Biochemist: Which surface does this minibinder cover? The target is phosphoribosylglycinamide formyltransferase from an FCB group bacterium.

Target: MRVAVFASGRGSDFLSLVEASEKEDLGWKVVLLLTNNPEAGAIEKAIAHNISYKYLNRRDFEERGDFLRALFSALEEHRIDFIALAGYLRKMPPEVVERFKGRIVNIHPALLPDFGGKGMYGLRVHQAVLDAGSEFSGITVHLVDEEYDRGSIVAQRTVPVLEDDDAETLAKRVLEVEHSLYPEVITQFAKRI

Starting binder: MSEEERELAERALRFELRRAKRMGLDDLYELLKRIEDEDKLDEVSERTRRGDGEFESPGGTPFRILLSSGSFDGKPSIFFTIFFPSFFFR

Co-folded model of the target and the binder:
């Protein structure tokens, strides 16, 4: 199963997926990084691991149709079977969602539907968990439909909140578990092909 | 499991029971309640290690439930993982 990872930032989840697929034959490989940010730290990681990358941003195209053609061309050139979103800050085009129906997932660093929605990203999520006094945080992997964090939940994993946690220590613990859960979920999709 | 790991797993199970009830996920709630009532956490942990975490709710709804261990800064940790029915449908 040939996987494209979409990322806008540092690419720690991207790197964890690349490393997981390199260490073990899981039935899938990351073959493309797609990013809307020409300065994304994920690009360095793609280069270091000999993973093809493509920069595409809607703002660089006068016509939406030309953007979509470039996006589909990249996905077809690399024969992409599956899309994993990993800190991708743009909405997936409905045309891509339809073409890849049931084959696009996103990862969110909370137990959805709690601590989700607009503006809930980065340290804000973890601070909100702490402010609520929750005993547990966690990770959600969900399907992507036209409403990007509204798709069906595929998997959730709990992460304990520790007595002395701040937003940064909780974020680090959650991120470590993201790196283990995301490859496991993608492996389960590969087994269904 | 160690005694500490078991205590963490019991707390996580109670947390998931409260979530399932609050969210109105009746089939998940009934499955987790049976795991609690029949003291099945050791069985869930053992099945996770064998790669066999598939459970069926009393209503026939499939879930995959994993109970895995790890550590953070040398302290044991327990991860309660649920794969939802949407994973089994296309």
């Amino acid at each position: 199963m040939r996987v494209a990872v979409f990322a806008s930032g540092r690419g720690s989840d991207f790197l964890s997926l690349v490393e997981a697929s390199e260490k073990e034959d899981l039935g899938w490989k990351v073959v493309l990084l797609l990013t809307n940010n020409p300065e994304a730290g994920a690009i360095e990681k793609a280069i270091a691991h000999n993973i093809s990358y493509k920069y595409l941003n809607r703002r660089d195209f006068e016509e939406r149709g030309d953007f979509l053609r470039a996006l589909f061309s990249a996905l077809e050139e690399h024969r992409i079977d599956f899309i994993a979103l990993a800190g991708y800050l743009r909405k997936m085009p409905p045309e891509v969602v339809e073409r890849f129906k049931g084959r696009i997932v996103n990862i969110h660093p909370a137990l959805l539907p709690d601590f989700g929605g607009k503006g809930m990203y980065g340290l804000r999520v973890h601070q909100a968990v702490l402010d609520a006094g929750s005993e547990f945080s966690g990770i959600t992997v969900h399907l992507v439909d036209e409403e990007y964090d509204r798709g069906s939940i595929v998997a959730q994993r709990t992460v304990p909140v520790l007595e002395d946690d701040d937003a940064e220590t909780l974020a680090k613990r959650v991120l470590e578990v993201e790196h283990s859960l995301y490859p496991e979920v993608i492996t389960q999709f590969a087994k269904r092909i | 499991m160690s005694e500490e790991e078991r205590e963490l797993a019991e707390r996580a199970l109670r947390f998931e029971l409260r979530r399932a009830k609050r969210m109105g996920l009746d089939d998940l709630y009934e499955l987790l309640k049976r795991i609690e009532d029949e003291d099945k956490l050791d069985e869930v942990s053992e099945r996770t290690r064998r790669g066999d975490g598939e459970f069926e709710s009393p209503g026939g709804t499939p879930f995959r439930i994993l109970l895995s261990s790890g550590s953070f800064d040398g302290k044991p940790s327990i991860f309660f993982t649920i794969f939802f029915p949407s994973f089994f449908f296309r």

Structural biologist: It covers an exposed strand edge and the neighbouring helices and loops. The binder's third strand pairs with that edge, and its first helix lies alongside. All structures and binding effects here are computed predictions, not laboratory measurements. Residues we number above 100 are the target's, and the rest are the binder's.

Biochemist: What does T81P do? Thr81, on the third strand, rests against target Arg157 and hydrogen-bonds to it.

Structural biologist: Predicted affinity decreases sharply. Pro81 touches Leu181 instead, and Phe79 loses target Val177. Besides giving up the hydrogen bond, proline probably distorts the pairing strand.

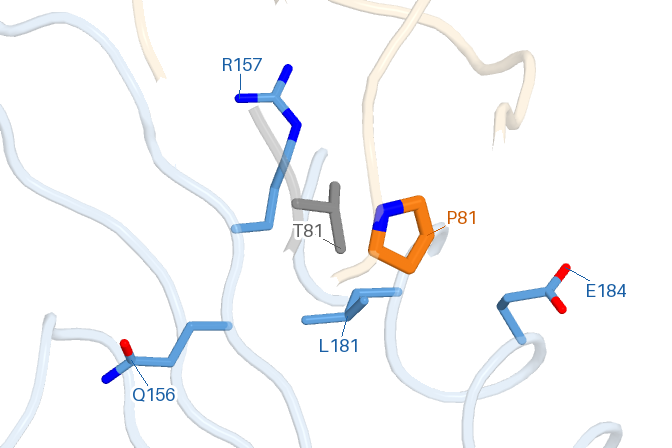
T81P near target Arg157, Leu181 and Glu184, with the old side chain gray, the new one orange and target residues blue. Throughout, dashed lines are the polar contacts of just the one model drawn; a bond that most other predictions lack is treated as absent in the text.

Biochemist: And F83I? On the same strand, Phe83 contacts target Ala155, Glu184 and Val185.

Structural biologist: It is predicted to be neutral. Ile83 only grazes Val154, Ala155 and Gln188, so the ring's fuller packing seems dispensable.

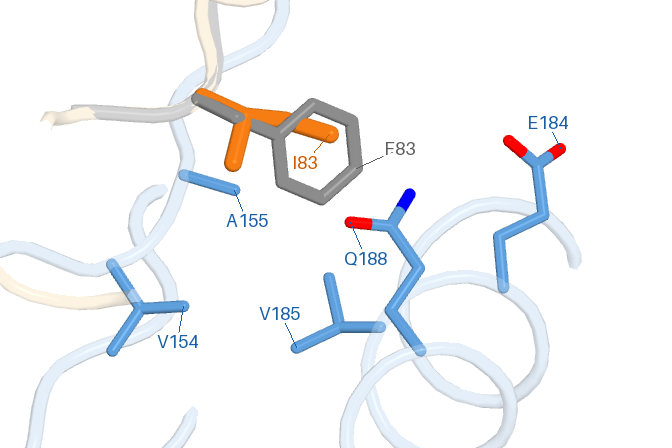
F83I beside target Ala155, Glu184, Val185 and Gln188.

Biochemist: What about T81M, again replacing the threonine bonded to target Arg157?

Structural biologist: That is predicted to destabilize the complex. Met81 lies against Arg157, Leu181 and Glu184, but the hydrogen bond disappears and Phe79 again loses Val177. Extra nonpolar contact apparently does not compensate.

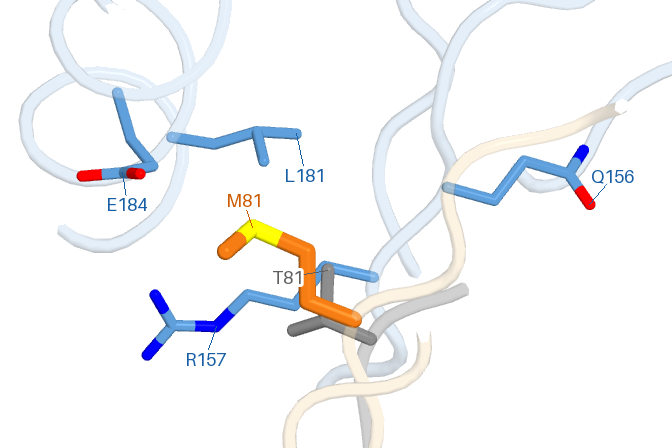
T81M with target Arg157, Leu181 and Glu184.

Biochemist: Just past that strand, Phe84 touches target Ile153, Val154 and Gln156. How does F84I fare?

Structural biologist: Predicted affinity holds steady. Ile84 gives up Gln156 but keeps the other contacts, including a backbone hydrogen bond to Val154, which may be enough.

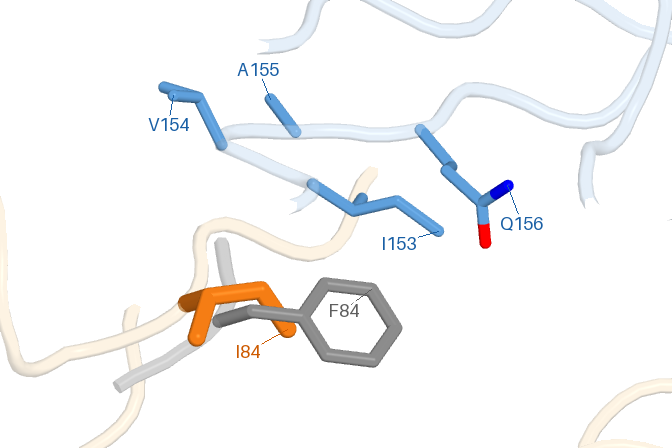
F84I next to target Ile153, Val154 and Gln156.

Biochemist: And F84N, putting a polar group against those same residues?

Structural biologist: Also neutral in the prediction. Asn84 keeps the packing and backbone bond with Val154 and hydrogen-bonds to the Ile153 backbone. This position seems to work mainly through its main chain.

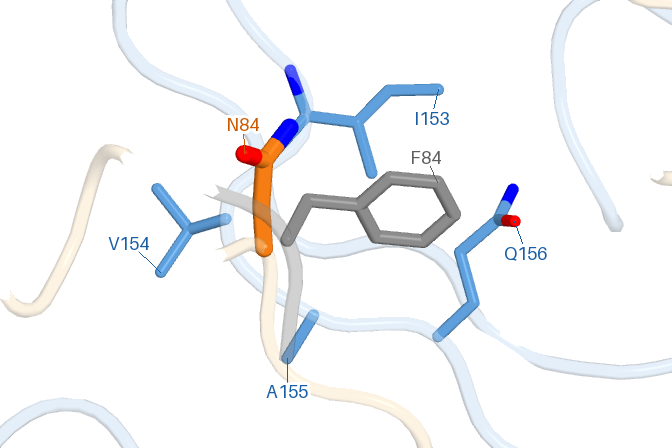
F84N next to target Ile153, Val154 and Gln156.

Biochemist: Loop residue Ser86 hydrogen-bonds to the target's Ile153 backbone. What happens with S86Q?

Structural biologist: Predicted affinity is essentially unchanged. Gln86 preserves that bond and also reaches Ser152, which apparently adds little.

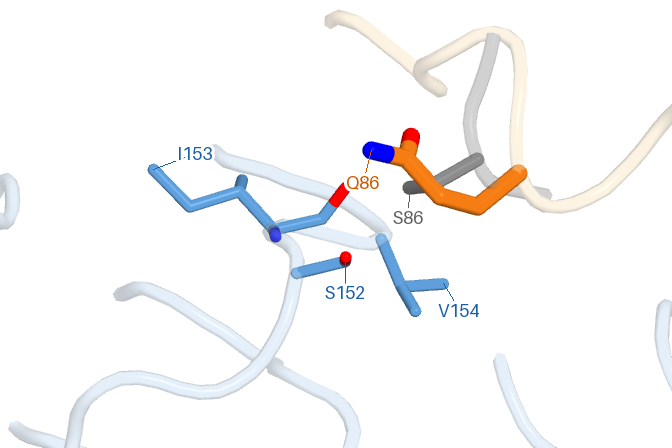
S86Q with target Ser152, Ile153 and Val154.

Biochemist: In the first helix, Ala12 sits against target Phe136. What does A12M do?

Structural biologist: Predicted affinity increases, and this design becomes the parent, the one we build on and compare against. Met12 spans Phe136, Thr158 and Pro160, while Leu8 gains contact with Phe136 and Glu16 hydrogen-bonds to Thr158. The longer side chain probably covers nonpolar surface that alanine cannot reach.

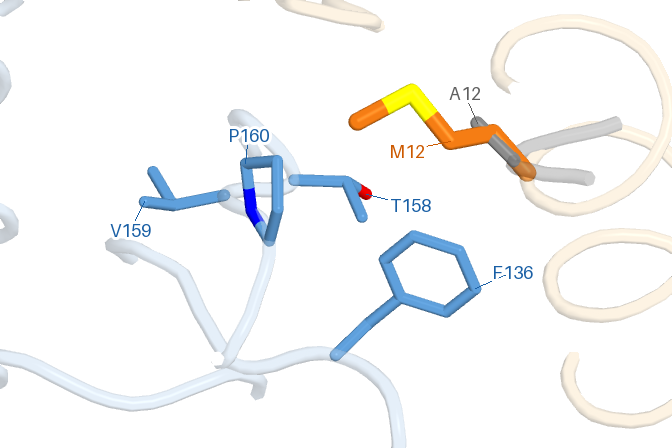
A12M beside target Phe136, Thr158 and Pro160.

Biochemist: How about I78K? Ile78, on the third strand, has no consistent target contact.

Structural biologist: The mutation is predicted to be neutral. Lys78 merely brushes Thr158 and Pro160, so it is probably too peripheral to matter.

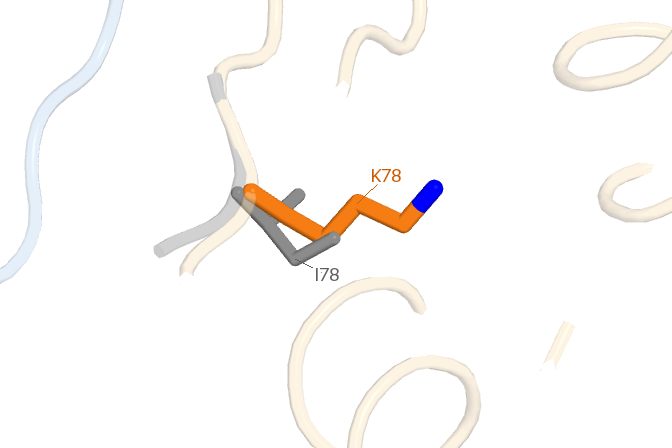
I78K, with no target residue near enough to draw.

Biochemist: In the parent, Phe72 on the second strand leans on target Arg173. What of F72S?

Structural biologist: Predicted affinity stays level. Ser72 still touches Arg173, and neighbouring Asp73 gains a salt bridge to it and a backbone hydrogen bond to Glu176. Those polar contacts may offset the missing ring.

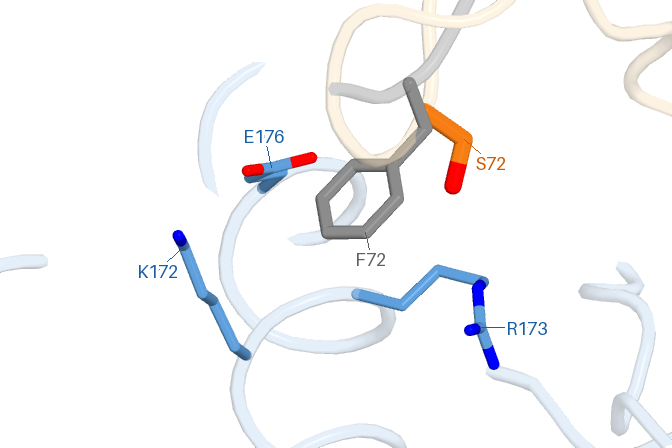
F72S near target Lys172, Arg173 and Glu176.

Biochemist: And F15V? Phe15, in the first helix, contacts target Leu111, Phe136 and Thr158.

Structural biologist: It is predicted to be strongly deleterious. Val15 retains only Phe136, and Arg11 loses both its Glu135 salt bridge and its Phe136 contact. Valine is probably too short to span this largely hydrophobic patch, and its branching suits a helix poorly.

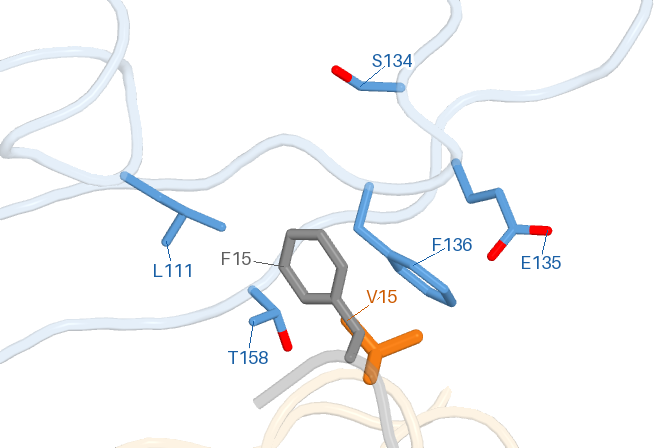
F15V with target Leu111, Glu135, Phe136 and Thr158.

Biochemist: What does M12I do, given that Met12 covers target Phe136, Thr158 and Pro160?

Structural biologist: Predicted affinity is about the same, so methionine stays. Ile12 misses Pro160 but keeps Phe136 and Thr158, suggesting that reaching Thr158 matters more than reaching the proline.

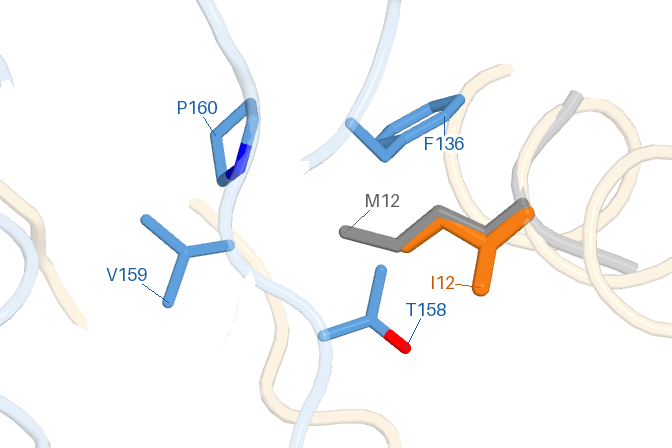
M12I beside target Phe136, Thr158 and Pro160.

Biochemist: Loop residue Asp73 only skims target Lys172 and Glu176. What about D73W?

Structural biologist: The predicted effect is neutral. Trp73 settles against Lys172, but a ring on a flexible lysine at the rim probably buries little surface.

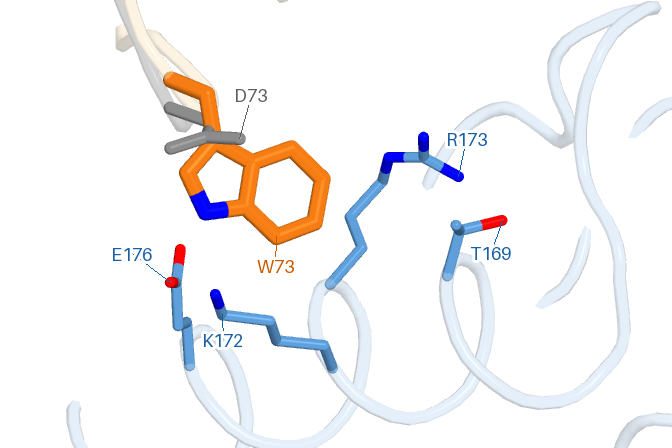
D73W near target Lys172, Arg173 and Glu176.

Biochemist: And S86H, replacing the serine bonded to the target's Ile153 backbone?

Structural biologist: No real change in affinity is predicted. His86 makes no lasting target contact, so that hydrogen bond appears expendable.

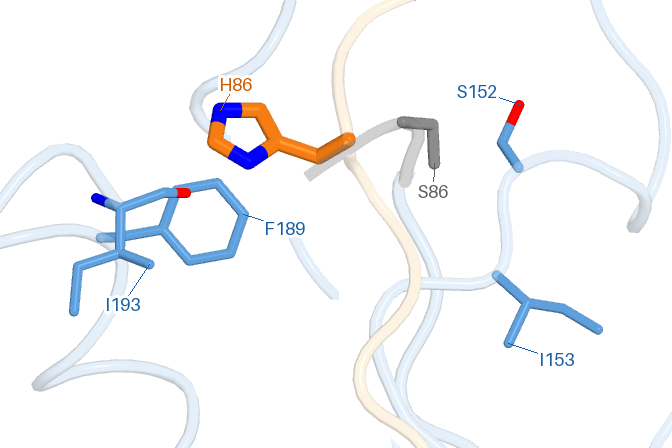
S86H with target Ser152, Ile153, Phe189 and Ile193.

Biochemist: On the third strand, Phe80 pairs backbone to backbone with target Thr158. How does F80Y fare?

Structural biologist: It is predicted to stabilize the complex, making A12M/F80Y the parent. Tyr80 forms the same backbone bond. Elsewhere Asp73 gains a salt bridge with Arg173, while Phe15 loses its packing against Thr158, as does Thr81 against Arg157. The hydroxyl has no evident target partner, so the contacts don't clearly explain the gain.

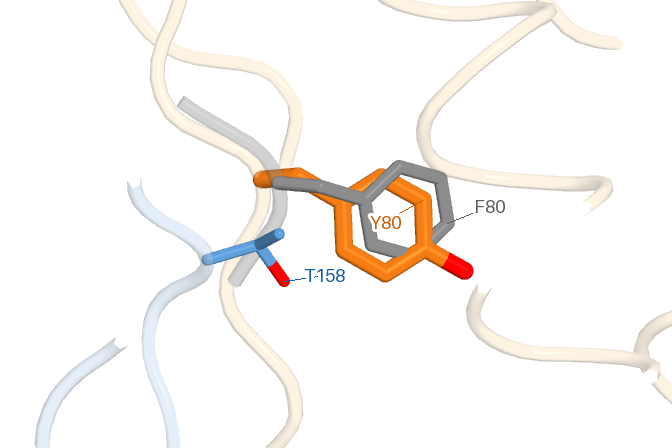
F80Y next to target Thr158.

Biochemist: In this parent, Phe72 lies against target Val159, Pro160, Arg173 and Val177. What does F72Y do?

Structural biologist: It is predicted to be neutral. Tyr72 keeps those contacts and adds a hydrogen bond to the Thr158 backbone, which perhaps only repays the cost of taking the hydroxyl out of water.

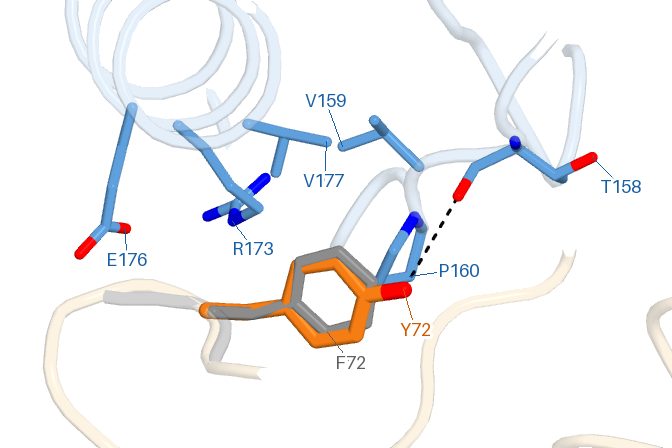
F72Y among target Thr158, Val159, Pro160, Arg173 and Val177.

Biochemist: What about F79H? Phe79, on the third strand, rests on target Arg157 and Val177.

Structural biologist: A large decrease in affinity is predicted. His79 keeps Arg157 but loses Val177, and Phe72 loses Val159 and Val177. The smaller, more polar ring probably fails to hold this hydrophobic cluster together.

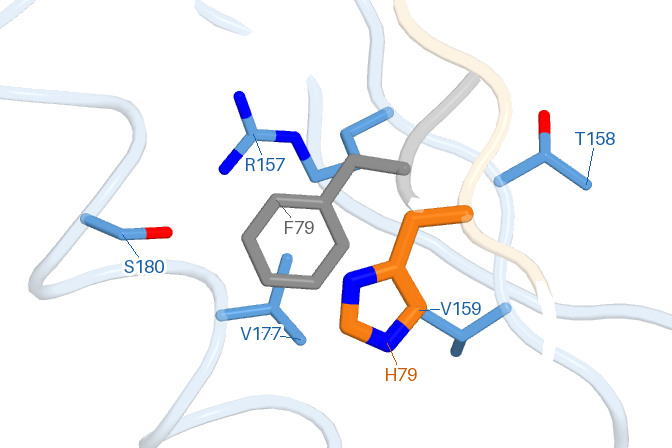
F79H with target Arg157, Val159 and Val177.

Biochemist: And F88I? Phe88, in the binder's tail, has no persistent target contact.

Structural biologist: The mutation is predicted to be deleterious. Ile88 has no persistent contact either, but Ser86 loses its Ile153 bond and Phe87 loses Gln188. The effect may be indirect, with Phe88 helping to position the tail.

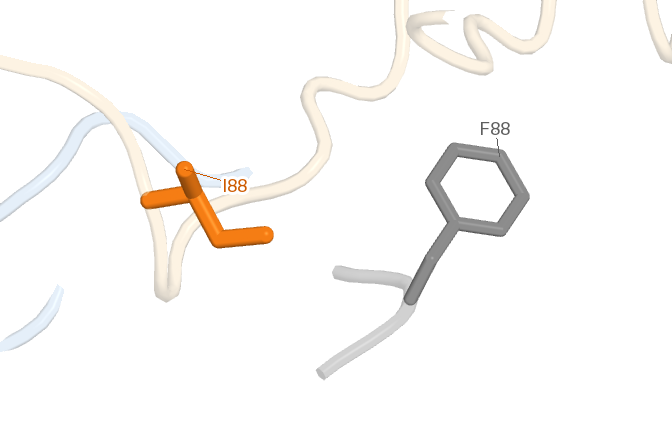
F88I, with the old binder laid onto the new pose and no target residue near enough to draw.

Biochemist: Which design comes out best overall?

Structural biologist: A12M/F80Y. Its predicted affinity is far higher than the starting binder's, and its interface is modelled with confidence.

Final binder: MSEEERELAERMLRFELRRAKRMGLDDLYELLKRIEDEDKLDEVSERTRRGDGEFESPGGTPFRILLSSGSFDGKPSIFYTIFFPSFFFR

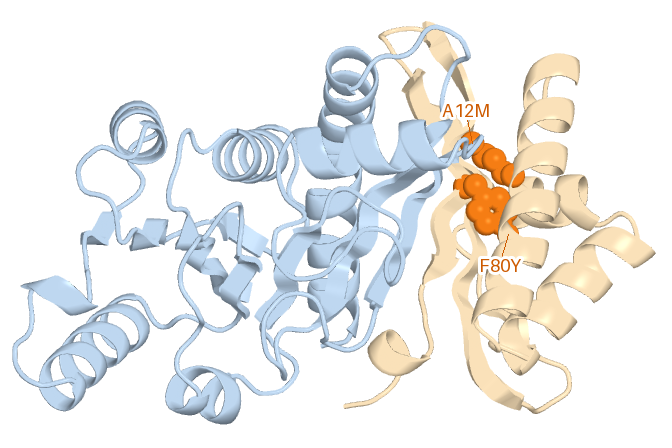
The final complex, with the target pale blue, the binder pale orange and the A12M/F80Y side chains as orange spheres.

Biochemist: So what does this target want from a binder?

Structural biologist: The predictions favor backbone pairing from binder positions 80, 82 and 84 to target Thr158, Gln156 and Val154, flanked by hydrophobic packing. On the helix, they favor Phe15 over target Leu111 and Phe136, and a larger nonpolar residue at 12, methionine or isoleucine, that reaches Thr158. On the strand, they favor Phe79 against target Val177, Thr81 hydrogen-bonded to Arg157, and tyrosine at 80.

Binder positions 72, 73, 78, 83, 84 and 86 tolerate the mutations tried, but added contacts there bring no predicted gain. The predictions argue against shrinking Phe15, putting a polar ring at 79, placing proline or methionine at 81, or assuming that Phe88 is free to change because it makes no steady contact with the target.